Designing a nanobody against methylmalonyl-CoA epimerase

The target is methylmalonyl-CoA epimerase, an enzyme that interconverts the two epimers of methylmalonyl-CoA. The site is built mostly from strands and loops, with acidic, basic and hydrophobic side chains.

Target sequence: MKIVKIDHIGIAVRALDEIDPALRELLAASGVPHEEVVEDQGVKTTSYRAGESGLEFLETLDEENGPVAKYLAKRGPGLHHVCLRVDDLEETLAHLKERGVQLIDEKPRLGAGGCRIAFIHPRSAGGILIELSAPAS

Starting nanobody: EVQLVESGGGLVQPGRSLTLSCAASGFTFSSYVMGWYRQAPGKQRELVAAIDGGRTDYADSVKGRFTISRDNAKNSIYLQMNSLRPEDTALYYCAAAPRHSSPGPYWGQGTQVTVSS

Numbering runs sequentially along each chain and follows no antibody scheme. All structures and effects on binding here come from computation, with nothing measured at the bench.

Round 1 substitutes R to K at position 99, in CDR3, and is predicted to diminish binding. The arginine forms a salt bridge with target E36 and meets target A112 through packing and a backbone hydrogen bond. With lysine, the nanobody cannot be placed reliably. Since the charge is preserved, arginine's reach or its broad guanidinium group probably matters. The starting design remains the current lead.

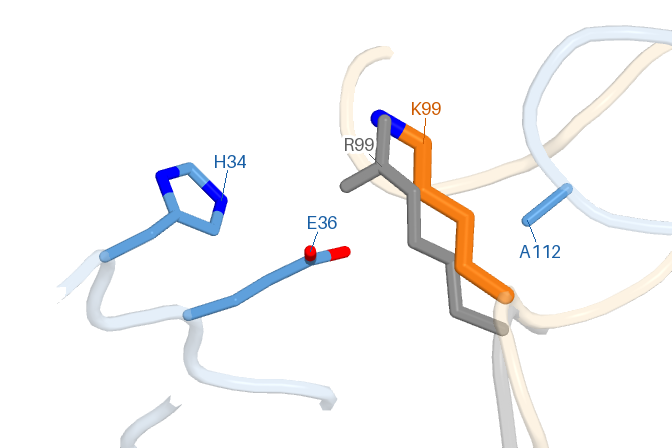
R to K at position 99, with the old side chain gray, the new one orange, and target H34, E36 and A112 blue. Here and below, any dashes link polar atoms that lie close in one sampled model; the text follows the consensus of the predictions, so the two can differ.

In round 2, A to S at position 59, in CDR2, leaves predicted binding about the same. Both side chains only graze target E90 and R116, so the added hydroxyl seems to find no useful partner. The substitution is not kept.

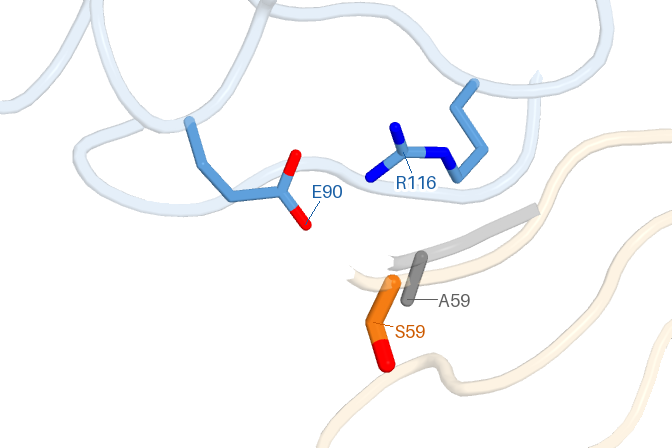
A to S at position 59, with target E90 and R116.

Round 3, A to W at position 97 in CDR3, is predicted to diminish binding. The alanine rests against target L110, whereas the variant has no dependable binding geometry. An indole ring may be too large for this space.

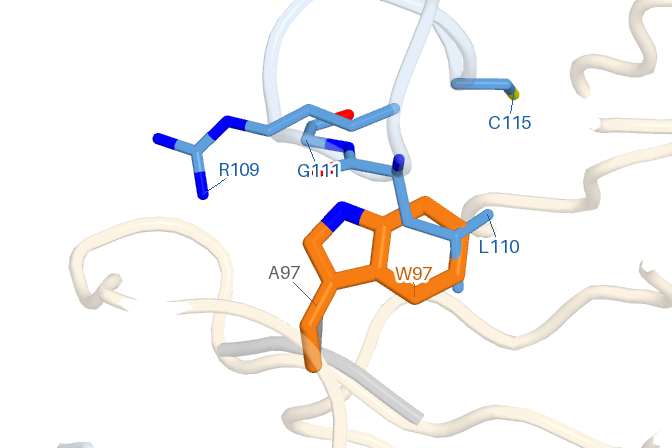
A to W at position 97, laid onto the earlier design's pose, with target R109, L110, G111 and C115.

Changing D to A at position 57, in CDR2, diminishes predicted binding in round 4. The aspartate lies against target R116 and forms a salt bridge with it. Alanine cannot pair with that charge, which plausibly explains why the modelled complex becomes uncertain.

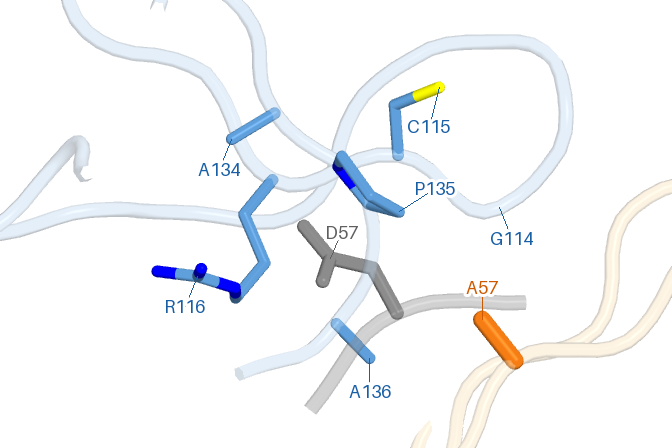
D to A at position 57, with target residues including C115, R116 and A136.

Round 5 tries I to S at position 51, also in CDR2, and is expected to diminish binding. The isoleucine hardly reaches target C115, yet the serine variant yields no convincing complex. Direct contacts do not explain this, though the hydrophobic side chain may support the nanobody's own fold.

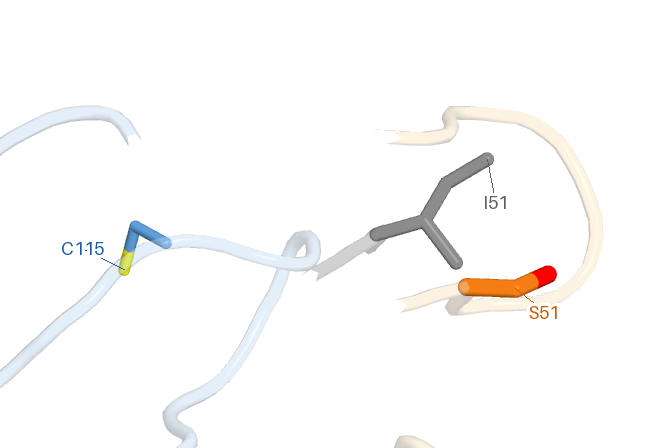
I to S at position 51, with target C115.

In round 6, P to L at position 105, in CDR3, is predicted to boost binding. Proline only brushes target L110, while leucine packs against both R109 and L110, suggesting that a longer nonpolar side chain fills the gap. Elsewhere, binder F27 and Y32 gain packing with target D40, and binder D57 with target A136, while binder L47 loses contact with target P108, R109 and R116. This variant becomes the current lead.

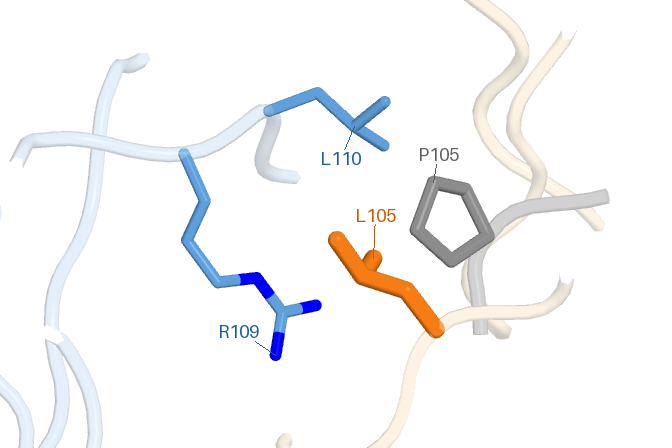
P to L at position 105, with target R109 and L110.

Round 7 makes S to P at position 102, in CDR3, which diminishes computed binding. The serine's backbone hydrogen bond to target R109 gives way to proline packing against target F119, and binder F27 and Y32 lose their packing with target D40. The rigid ring may bend the loop unfavorably.

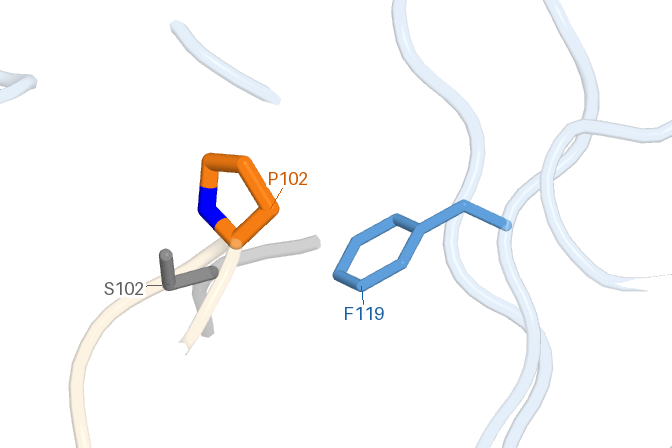
S to P at position 102, with target F119.

For round 8, A to K at position 59 is predicted to diminish binding. Alanine sits at the fringe of target R116, and lysine finds no lasting partner. Hydrogen bonds from binder Y58 to target R116 and from binder K63 to target S137 disappear. Since serine is tolerated here, lysine's length or its positive charge near an arginine may be the problem.

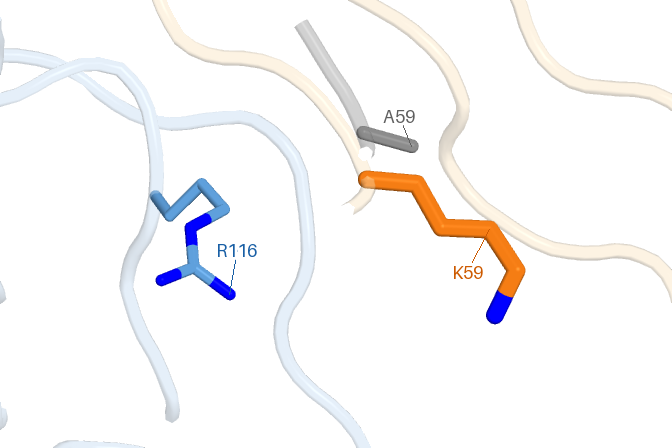
A to K at position 59, with target R116.

Round 9 substitutes R to Y at position 99, and modelled binding diminishes. Tyrosine keeps the packing against target E36 and A112 but cannot form the salt bridge, and binder S101 loses hydrogen bonds to target H8 and H81. Together with the lysine result, this suggests that the position needs both arginine's charge and its shape.

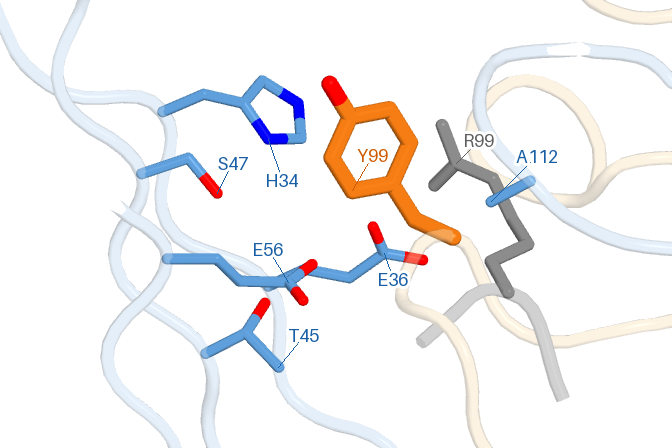
R to Y at position 99, with target residues including E36, E56 and A112.

In round 10, A to Y at position 97 is predicted to diminish binding. In the current lead, alanine just skims target R109 and L110, while tyrosine presses against both and target G111. However, binder F27, D57 and Y58 lose contacts with target D40, A136 and R116, respectively. As with tryptophan, bulk here may push the rest of the interface out of register.

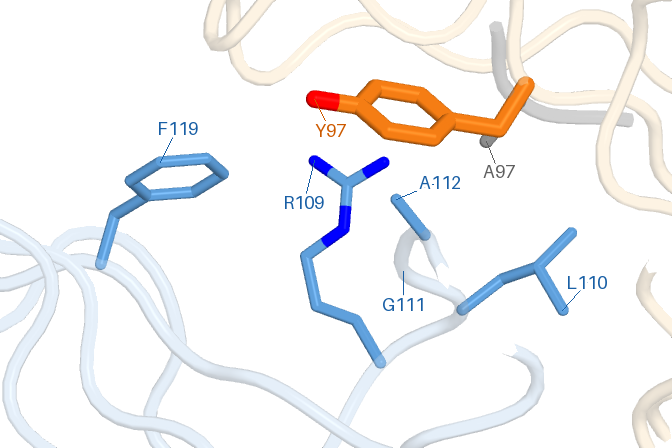
A to Y at position 97, with target residues including R109, L110 and G111.

Round 11, A to M at position 50 in CDR2, boosts predicted binding. Alanine scarcely meets target L110, whereas methionine lies across target L110, G114, C115 and R116, probably because its flexible chain can follow the surface. Binder D57 gains hydrogen bonds to target S137 but stops packing against target R116, and binder H100 and S101 lose contacts with target T45 and H8, respectively. M50 joins L105 in the current lead.

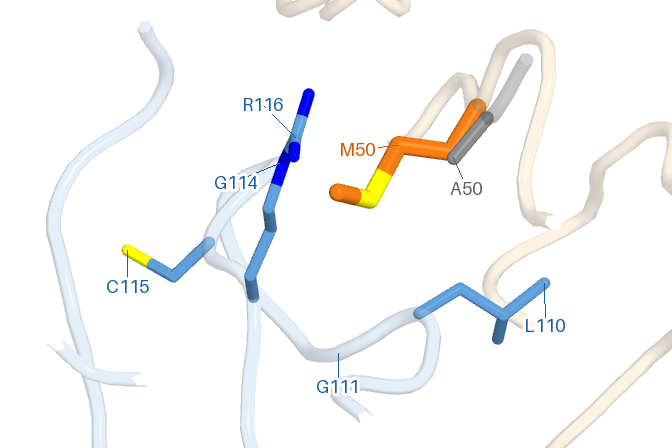
A to M at position 50, with target L110, G111, G114, C115 and R116.

In round 12, D to R at position 52, in CDR2, is predicted to diminish binding sharply. The aspartate sits against target G113 and hydrogen-bonds to its backbone. With arginine, no trustworthy arrangement emerges. A long cation is probably a poor replacement for a short hydrogen-bond acceptor so close to the target's main chain.

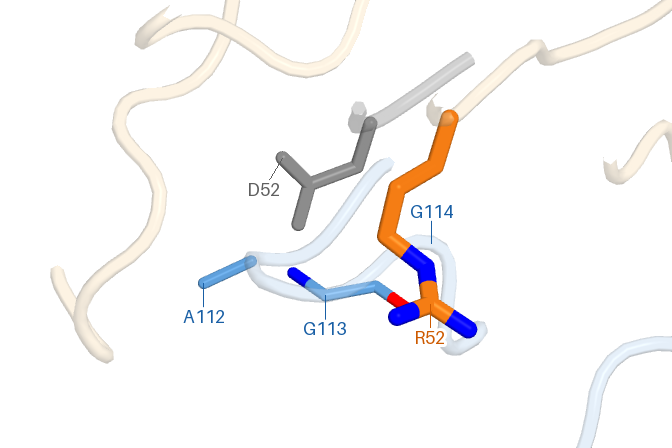
D to R at position 52, with target A112, G113 and G114.

Round 13 tries L to H at position 105, which greatly diminishes computed binding. Like leucine, histidine packs against target R109 and L110, and it adds a hydrogen bond to R109, so the local contacts do not explain the drop. The polar ring may shift the interface, since binder T28, S31 and P103 lose contacts with target D40, V38 and I104, respectively.

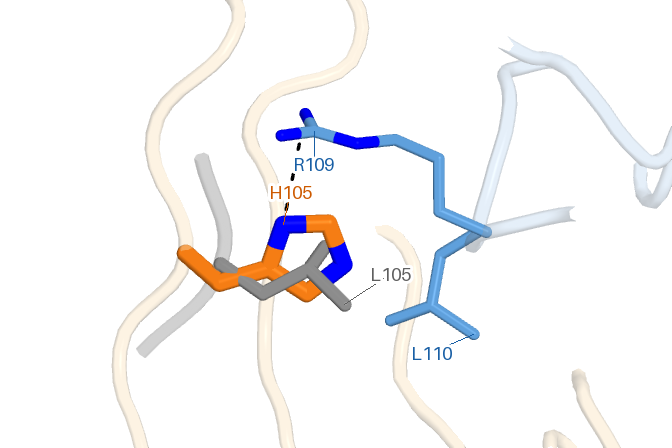
L to H at position 105, with target R109 and L110.

In round 14, G to D at position 104, in CDR3, is predicted to boost binding. Glycine's backbone hydrogen-bonds to target R109, while aspartate only grazes target Q41 and R109. Binder S101 regains its hydrogen bond to target H8, and binder T28 loses its bond to target D40. These contacts offer no clear explanation, though aspartate might steady the loop or complement the nearby arginine's charge. D104 is carried forward.

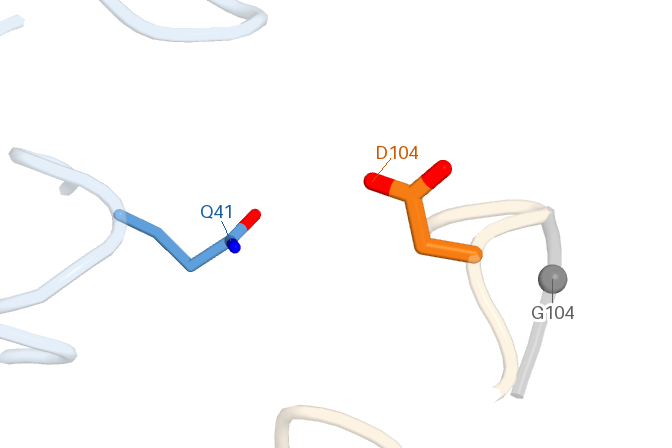
G to D at position 104, with target Q41.

Round 15 substitutes P to S at position 103, in CDR3, and predicted binding diminishes steeply. The backbone hydrogen bond to target R109 survives, but packing against target I104 and L129 vanishes, and binder F27, V33 and Y58 also lose contacts. Proline likely supplies both a nonpolar surface and a defined loop shape.

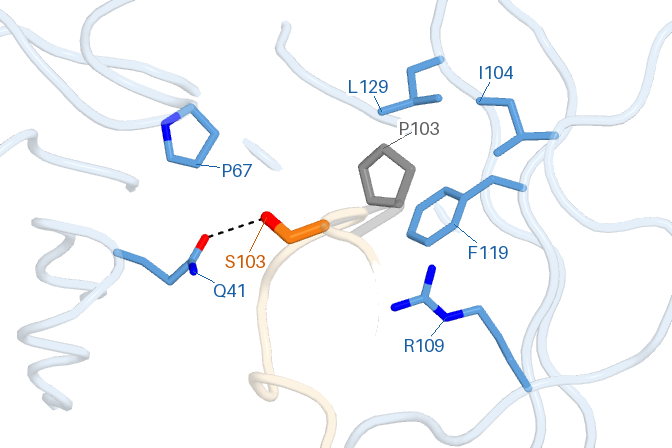
P to S at position 103, with target residues including I104, R109 and L129.

The best design overall is the one from round 14, combining A to M at position 50, G to D at position 104 and P to L at position 105. It is predicted to bind far better than the start, and its interface is modelled with confidence.

Final nanobody: EVQLVESGGGLVQPGRSLTLSCAASGFTFSSYVMGWYRQAPGKQRELVAMIDGGRTDYADSVKGRFTISRDNAKNSIYLQMNSLRPEDTALYYCAAAPRHSSPDLYWGQGTQVTVSS

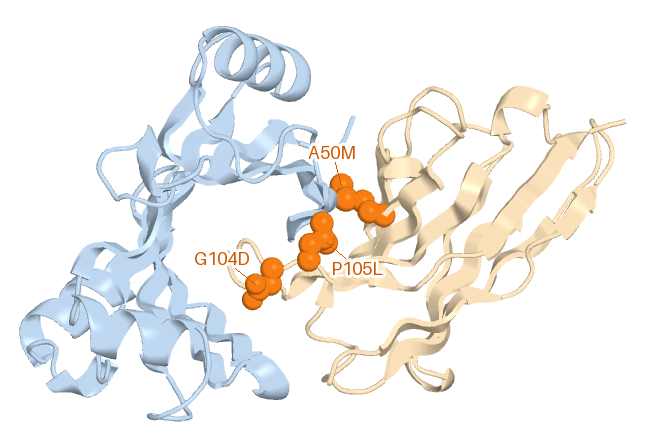
The whole final complex, with the target pale blue, the binder pale orange and side chains that differ from the start as orange spheres.

Against this target, the predictions favor nonpolar packing around target L110, supplied by binder M50 and L105 alongside V33, Y37 and L47, with binder P103 covering target I104 and L129. They also favor well-matched polar partners: arginine at binder position 99 for target E36, aspartate at 57 for target R116, and aspartate at 52 for the backbone of target G113. Aspartate is preferred to glycine at binder position 104, for less certain reasons.

On the binder, the predictions argue against large aromatics at 97, lysine at 59, histidine at 105, proline at 102, and serine at 51 or 103. They favor added bulk selectively, so judge a new contact together with what changes across the rest of the interface.